Sequence changes in a minibinder against nicotinate-nucleotide adenylyltransferase

The target was nicotinate-nucleotide adenylyltransferase from Flavobacteriaceae.

Target sequence: MRKWMFGLLFIGLASLTFAQDRPKEDVRTVELEGVILTSPNYEYLAEVQDAASSKIVKKLERDAASFDIKESPMYNKIDKAYEVFFSNSKGKIVATYDENGKILSAFEKFGDIVVPDPIRNTVVQAYPDWKMNSNKYLVTYYHDKGAKKVYHFQLEKNNKKKNLKMTWEGLPL

Starting binder sequence: MDYTKVIVVSKGPDGKYIVQLMIKDDDDEDKIYRYSLEIPEGVDKNDIKAVLAWAEEQAEKIIAELRAAQ

Computed backbone of the complex, before any changes:
């Protein structure tokens, strides 16, 4: 089995468990948490991620937020922006990073994901006898404007189809 | 098994696109596979849409091989 594996970030943590001499090693544990808090892209996650969203959406958003363009072999000091494409079985994120690794913008599109209960309940109440055939979830993020989130649904009843567009608040449009 | 595809696109010294592919195993955060993609002669290296479509196709082939090895 020929696999190319790059275990970029995990080696250092394993060596901490036996720091005998505690020169400040309880402190090192706290500092690992602090490093996470200084991520340039925690603001992206704060704007786009929602506890009620599908796990597969949140996972890809975390992948985009944690991506370190500076450690990429493609990184150079000439380019001012880098476009990175993330995708999985349900959708994709196109994120644009500046030279420091901050997400300047991101566009997300997911299909046929688990719909958050507040949004699903709103649709069921408005259209109680309609079947939900499909959904799309779209997110547009700009670092200076925040995020806009939209669900699109196709509903069907007796071979008639209806398309709905709803904001994150789960309101029919 | 589910995989996340990451395609990193940048311009090389000659102004043409260079791509790197990273495939992450969604079920095992320690498994990250990195590939340097050599763009074949039939793909226009100056056309970002063509490069991305080709890279996506390679990623799907690799994922299929990873699944078959399970």
């Amino acid at each position: 089995m020929r696999k190319w594996m790059f275990g970029l970030l995990f080696i250092g943590l394993a060596s901490l468990t036996f720091a005998q001499d505690r020169p400040k090693e309880d402190v090192r544990t706290v500092e690992l948490e602090g490093v996470i808090l200084t991520s340039p892209n925690y603001e992206y996650l704060a704007e786009v991620q929602d506890a009620a969203s599908s796990k597969i959406v949140k996972k890809l958003e975390r992948d985009a937020a944690s991506f370190d363009i500076k450690e990429s072999p493609m990184y150079n000091k000439i380019d001012k922006a880098y476009e990175v494409f993330f995708s999985n079985s349900k959708g994709k994120i196109v994120a644009t990073y500046d030279e420091n690794g901050k997400i300047l913008s991101a566009f997300e599109k997911f299909g046929d994901i688990v719909v958050p209960d507040p949004i699903r309940n709103t649709v069921v109440q408005a259209y109680p006898d309609w079947k939900m055939n499909s959904n799309k979830y779209l997110v547009t993020y700009y670092h200076d404007k925040g995020a806009k989130k939209v669900y699109h649904f196709q509903l069907e009843k007796n071979n008639k189809k209806k398309n709905l567009k709803m904001t994150w608040e789960g309101l029919p449009l | 098994m589910d995989y996340t595809k990451v395609i990193v696109v940048s311009k090389g010294p000659d102004g043409k696109y260079i791509v790197q592919l990273m495939i992450k195993d969604d079920d095992d955060e320690d498994k990250i596979y990195r590939y340097s993609l050599e763009i074949p002669e039939g793909v226009d290296k100056n056309d970002i849409k063509a490069v991305l479509a080709w890279a996506e196709e390679q990623a799907e082939k690799i994922i299929a091989e990873l699944r078959a090895a399970q």

All structures and outcomes were predicted by a model, not measured, and real binding may differ.

(1) The binder changes V9->T and V19->T together left predicted binding essentially as it was. In the first strand, V9 had packed against target F85, whereas T9 only grazed target E83. Position 19, in the second strand, stayed at the edge of target M74. Threonine resembles valine in shape, but its hydroxyl is less suited to an aromatic face. As the binder shifted, its Q20 met target P73 and its T4 left target L60, so gains and losses may have balanced. The starting design remained the parent.

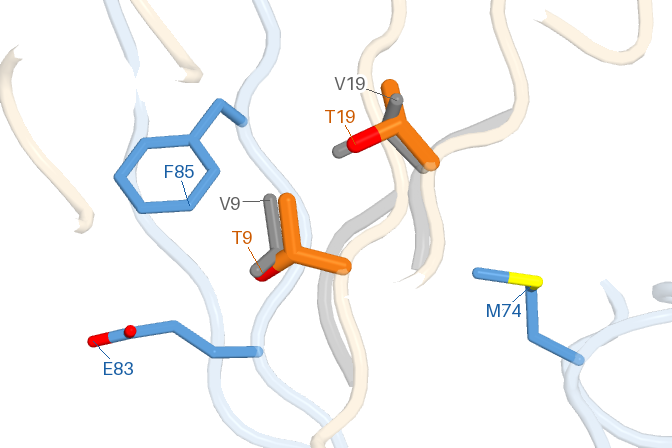
V9->T and V19->T near target M74, E83 and F85, with the old binder overlaid on the new pose, old side chains gray, new ones orange and target residues blue. Throughout, dashed lines are the polar contacts of just the one model drawn; only those that persist from model to model count as bonds in the text.

(2) Introduced together, S10->R and Y33->W were a large improvement for predicted binding. In the first strand, S10 had simply rested against target M74; R10 kept that packing and added a hydrogen bond to the same residue's backbone. Position 33, in the third strand, had no stable target contact before or after. Arginine's reach and hydrogen-bond donors offered a plausible explanation, although neither change was tested alone. This mutant became the parent.

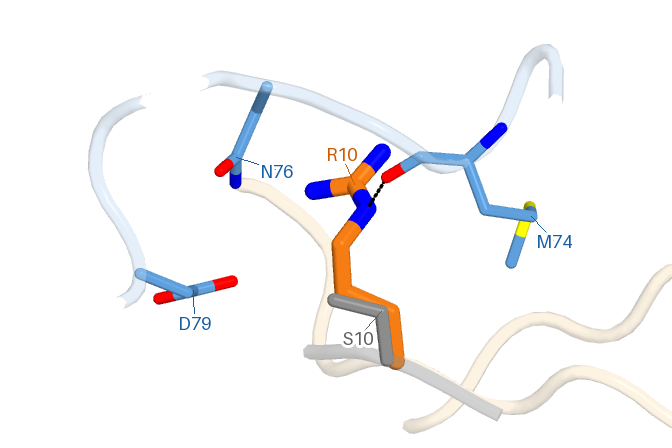
S10->R near target M74, N76 and D79, with the old binder overlaid on the new pose.

(3) Following T4->A, modelled binding was reduced. T4, early in the first strand, had packed against L60 in a target helix. Alanine made only glancing contacts with target L60, D63, S87 and N88, and was probably too small to fill the space between them. New packing of binder K24 against target D63 did not compensate, and the change was dropped.

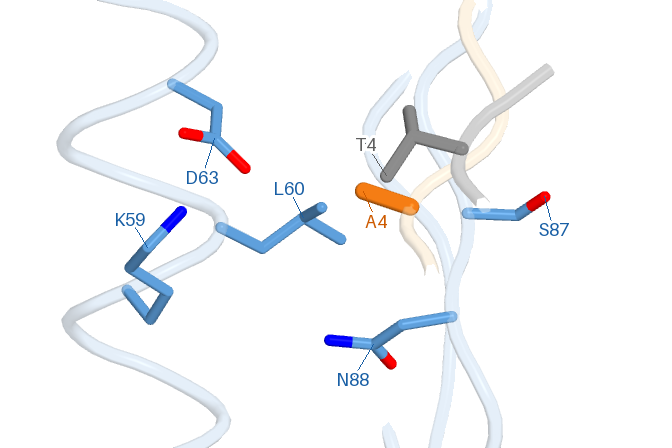
T4->A among target K59, L60, D63, S87 and N88.

(4) With K5->L in the first strand, predicted binding was weaker than for the parent. Leucine preserved both the backbone hydrogen bond to target S87 and the packing against it, and binder E56 gained a salt bridge to target K92. These contacts did not explain the loss. K5 was retained.

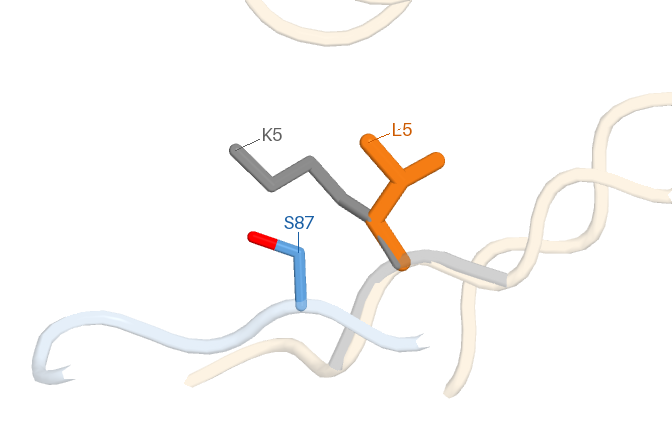
K5->L beside target S87.

(5) According to the model, R34->S moved binding upward relative to the parent. R34, in the third strand, had brushed target W4 and T17, while serine made no lasting target contact. The binder shifted, and its V8 gained packing against target F67. Removing a long, charged side chain that did little at the interface may have let the first strand settle better, an indirect effect. The change was carried forward.

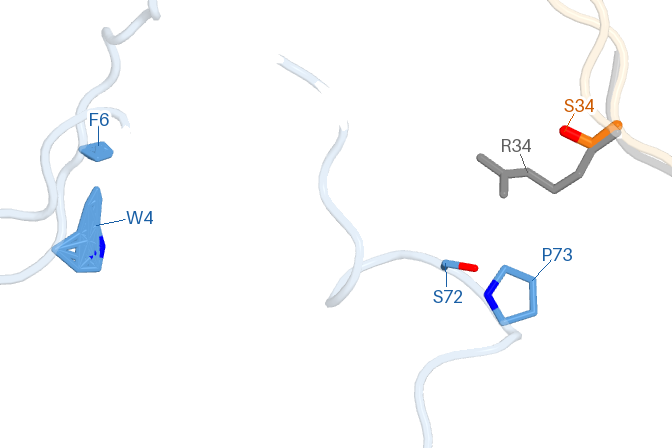
R34->S with target W4, F6, S72 and P73.

(6) The combination of K5->P and R10->M sharply reduced predicted binding. K5 had formed a backbone hydrogen bond with target S87, but P5 only skimmed target S87 and N88. Proline lacks an amide hydrogen and fits poorly into paired strands. R10 had bonded to the backbone of target M74 and packed against target M74 and N76; M10 lost that bond and lay against target F67, P73 and M74. The binder adopted a different pose, plausibly because its first strand had lost an anchor near each end. The two effects could not be separated, and neither change was kept.

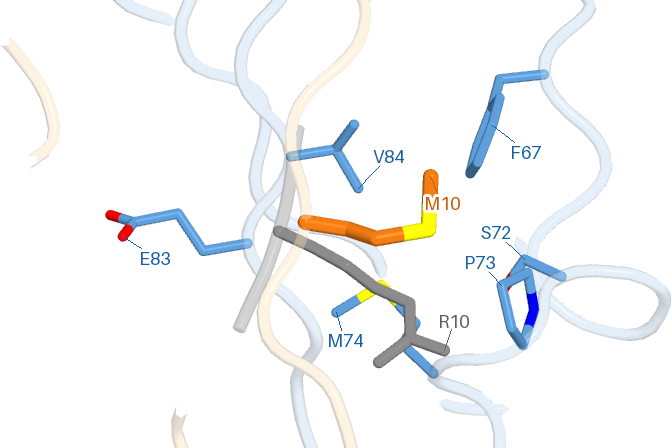
R10->M with target F67, S72, P73, M74, E83 and V84, the old binder overlaid on the new pose.

(7) Introduced into the parent, T4->H was a major setback for computed binding. Like threonine, histidine packed against target L60, and it also reached target D63 and N88, forming a hydrogen bond to the former. However, binder D26 lost its salt bridge to target K59, along with its unfavorable proximity to target D63. The bulkier ring may have displaced the neighboring loop. Since alanine had also fared worse, the site appeared to suit the intermediate size of threonine, which was retained.

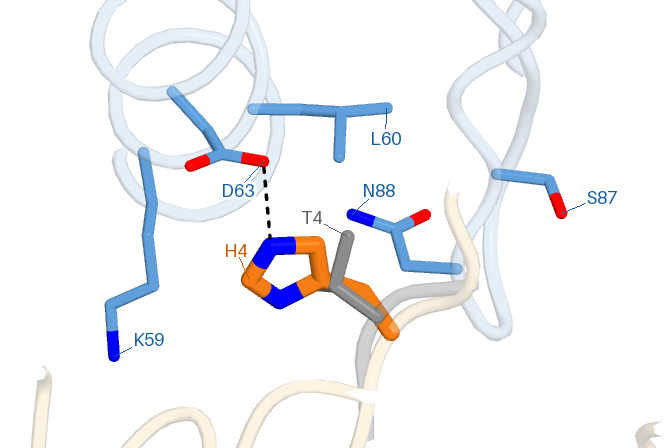
T4->H among target K59, L60, D63, S87 and N88.

(8) With K5->L and M22->W in place, binding was predicted to be far weaker than for the parent. L5 again kept the backbone bond to target S87. In the second strand, W22 packed against target F67, which methionine had scarcely reached. Binder E56 gained a salt bridge to target K92, while binder T4 lost its packing on target L60. Tryptophan's bulk may have disturbed the fit, but K5->L had already been unfavorable in an earlier parent, so its share was uncertain. Both changes were discarded.

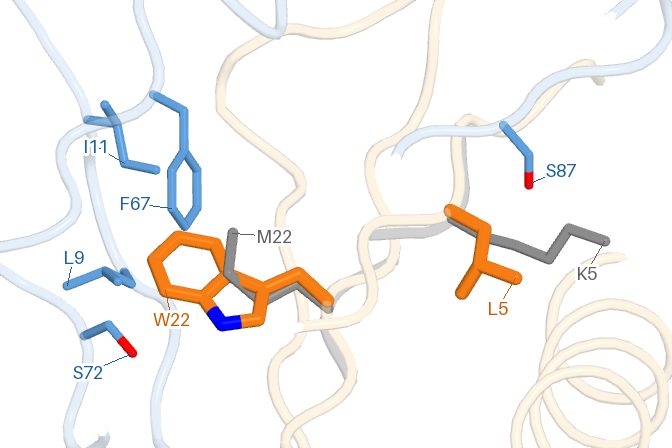
M22->W and K5->L with target L9, I11, F67, S72 and S87, the old binder overlaid on the new pose.

(9) After K61->I, modelled binding moved neither up nor down appreciably. This position in the binder's helix had no persistent target contact with either side chain. In the shifted pose, binder V9 gained a backbone hydrogen bond to target E83 and binder T4 slipped off target L60, possibly an even exchange. The parent was unchanged.

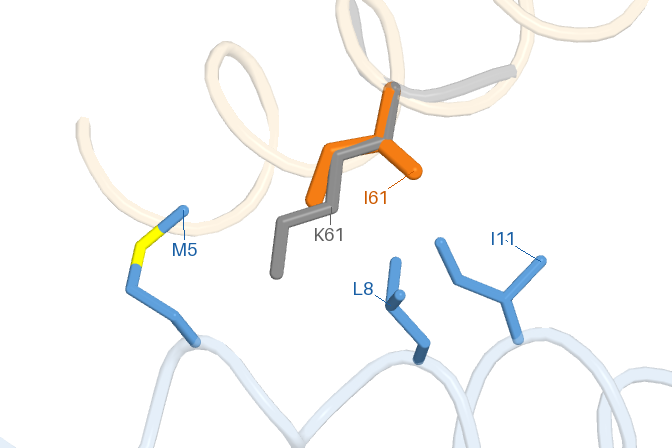
K61->I with target M5, L8 and I11, the old binder overlaid on the new pose.

(10) Together, I18->T and L52->M left predicted binding about where it had been. I18, in the second strand, had packed against target M74, which the smaller, more polar threonine hardly reached. In the helix, methionine preserved leucine's hydrophobic contact with target F85. Binder R10 exchanged its hydrogen bond and packing at target M74 for a salt bridge to target D79, and binder V9 gained a backbone bond to target E83. These polar contacts may have offset the looser hold on the target methionine. The mutant was not adopted.

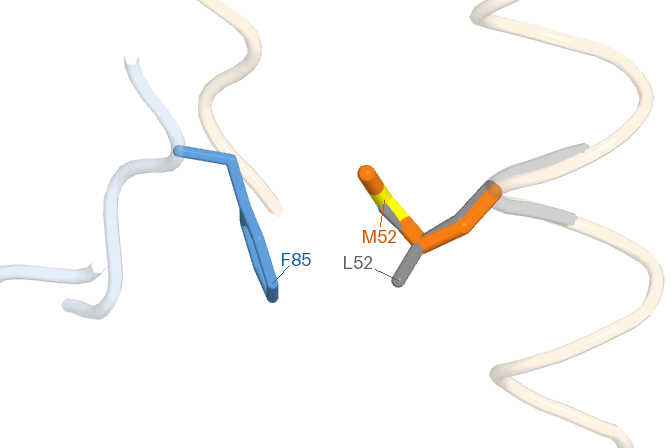
L52->M beside target F85, with the old binder overlaid on the new pose.

(11) In this binder, M22->I with D26->Q was a setback for expected binding. I22 turned a marginal contact with target F67 into packing. The loop residue D26 had formed a salt bridge to target K59, despite lying near the like-charged target D63; neutral Q26 only brushed target I56, K59 and N88. New hydrogen bonds joined binder D2 to target S89 and binder T4 to target D63. Loss of the salt bridge may have outweighed these gains, although position 22 could also have been responsible. The parent was kept.

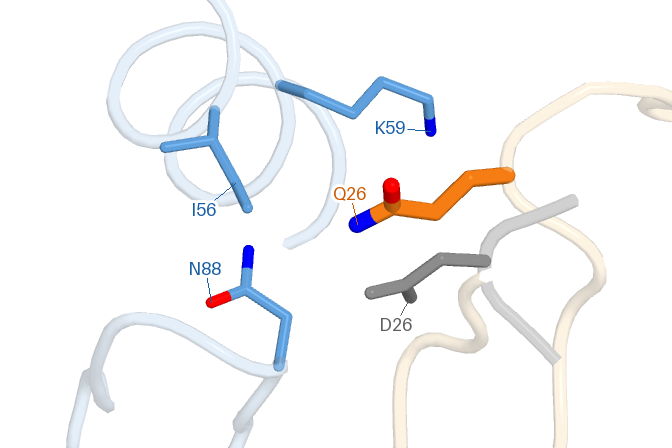
D26->Q near target I56, K59 and N88.

(12) Following I48->R, predicted binding was enhanced. I48, in the helix, had made only slight contact with target E83. Arginine formed a salt bridge with that glutamate and packed against target F85, its neighbor on the same face of the strand. The longer side chain probably helped by spanning the gap between the binder's helix and this surface. This mutant became the parent.

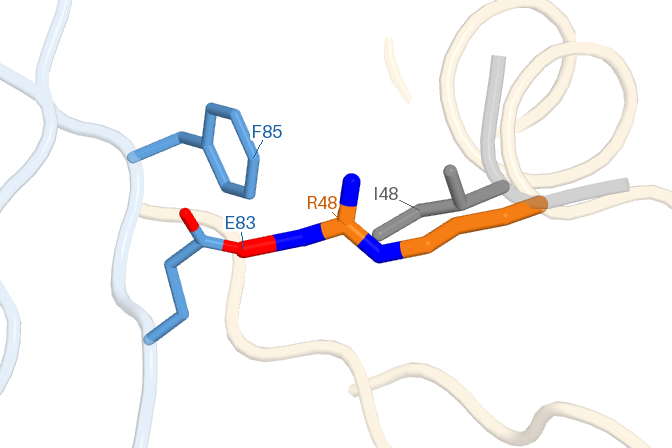
I48->R beside target E83 and F85.

(13) With S36->V in place, computed binding was about the same as for the parent. S36, in the third strand, had no regular target contact, whereas valine packed against target P73 and M74. Binder Q20 also gained a hydrogen bond to target S72. Valine suited these nonpolar loop residues chemically, and the contacts did not reveal why no benefit followed. The change was not kept.

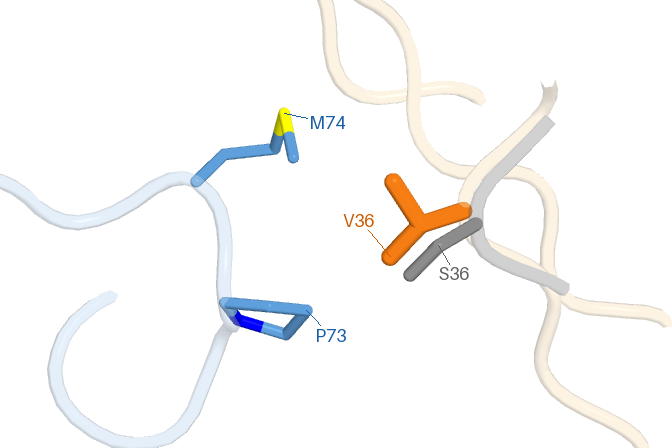
S36->V near target P73 and M74, with the old binder overlaid on the new pose.

(14) In the model, E29->P combined with S36->V moved binding in neither direction. The loop residue E29 had no stable target contact, and proline only grazed target R22. V36 again packed against target P73 and M74, and binder Q20 again bonded to target S72. Given the similar result for S36->V alone, proline appeared to add little. Neither change was carried forward.

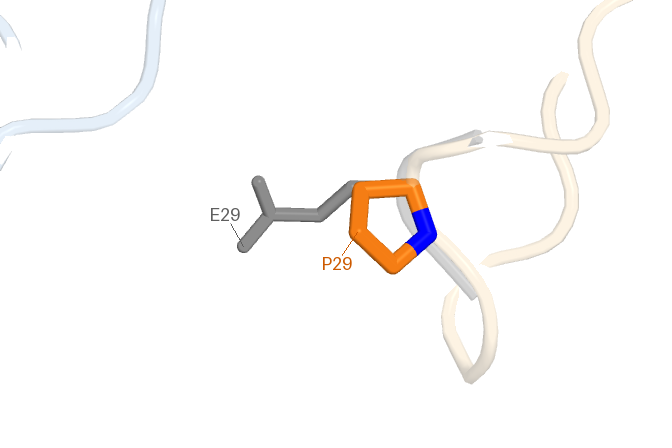
E29->P, with the old binder overlaid on the new pose and no target residue close enough to be drawn.

(15) R48->W left predicted binding largely as it was. Tryptophan gave up the salt bridge to target E83 but kept the packing against target F85. That packing, which the original isoleucine had lacked, may have been the main benefit at this position; alternatively, the broad aromatic surface may have made up for the lost charge pair. R48 stayed in the parent.

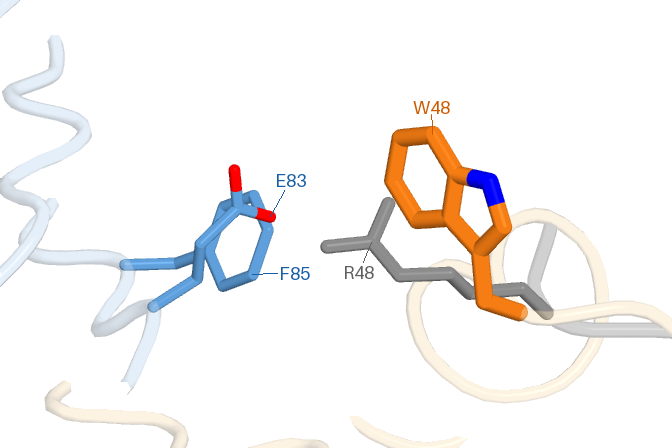
R48->W beside target E83 and F85.

(16) Introduced together, Y3->L and L52->K were a setback for modelled binding. Position 3, in the first strand, remained in light contact with target S87 and N88. K52 still packed against target F85, as leucine had, but binder V9 lost its contact with that ring. A charged group may have unsettled this hydrophobic cluster, where methionine had been tolerated, although an effect of Y3->L could not be excluded. Both changes were dropped.

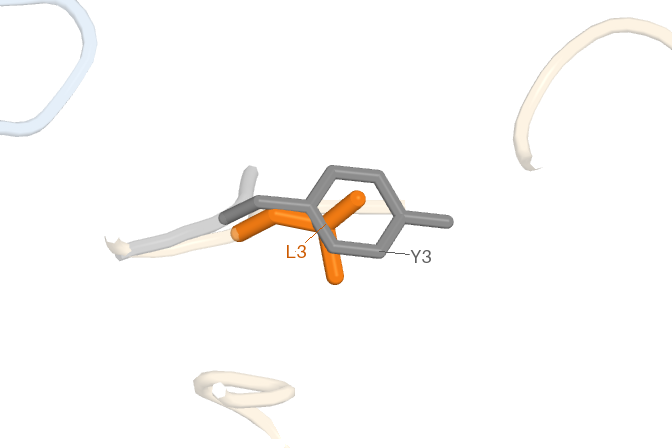
Y3->L, with no target residue close enough to be drawn.

The best design was mutant 12, which carried S10->R, Y33->W, R34->S and I48->R. It was predicted to bind far better than the starting design, and its interface was modelled with confidence.

Final binder sequence: MDYTKVIVVRKGPDGKYIVQLMIKDDDDEDKIWSYSLEIPEGVDKNDRKAVLAWAEEQAEKIIAELRAAQ

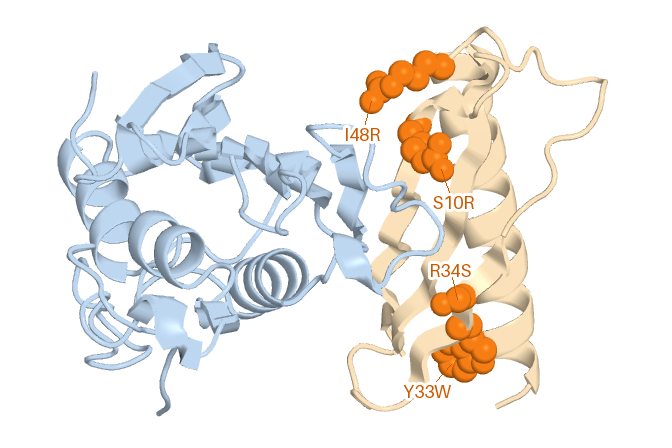
The final complex, with the target pale blue, the binder pale orange and side chains that differ from the start shown as orange spheres.

Overall, the predictions favored a binder whose first strand paired with the target, through backbone bonds from K5 and I7 to target S87 and F85. Valines at binder positions 6, 8 and 9 covered target F67, M74, V84, F85 and F86. Binder R10, introduced alongside W33, supplied a long hydrogen-bond donor to the target's M74 loop, supported by packing from binder I18 and Q20. Against the target helix, the favored binder residues were a modestly sized T4 and the charged K24 and D26, which paired with target D63 and K59, respectively. Target F85 was best served by a large side chain at binder position 48, arginine or tryptophan, and a nonpolar one at 52. At binder position 34, serine was preferred to arginine.

The predictions argued against alanine or histidine at binder position 4 and leucine at 5. On the evidence of paired changes only, they also disfavored proline at 5 with methionine at 10, replacement of M22, loss of the charge at 26, and lysine at 52 with leucine at 3. Extra packing alone, as at position 36, was not enough to improve predicted binding.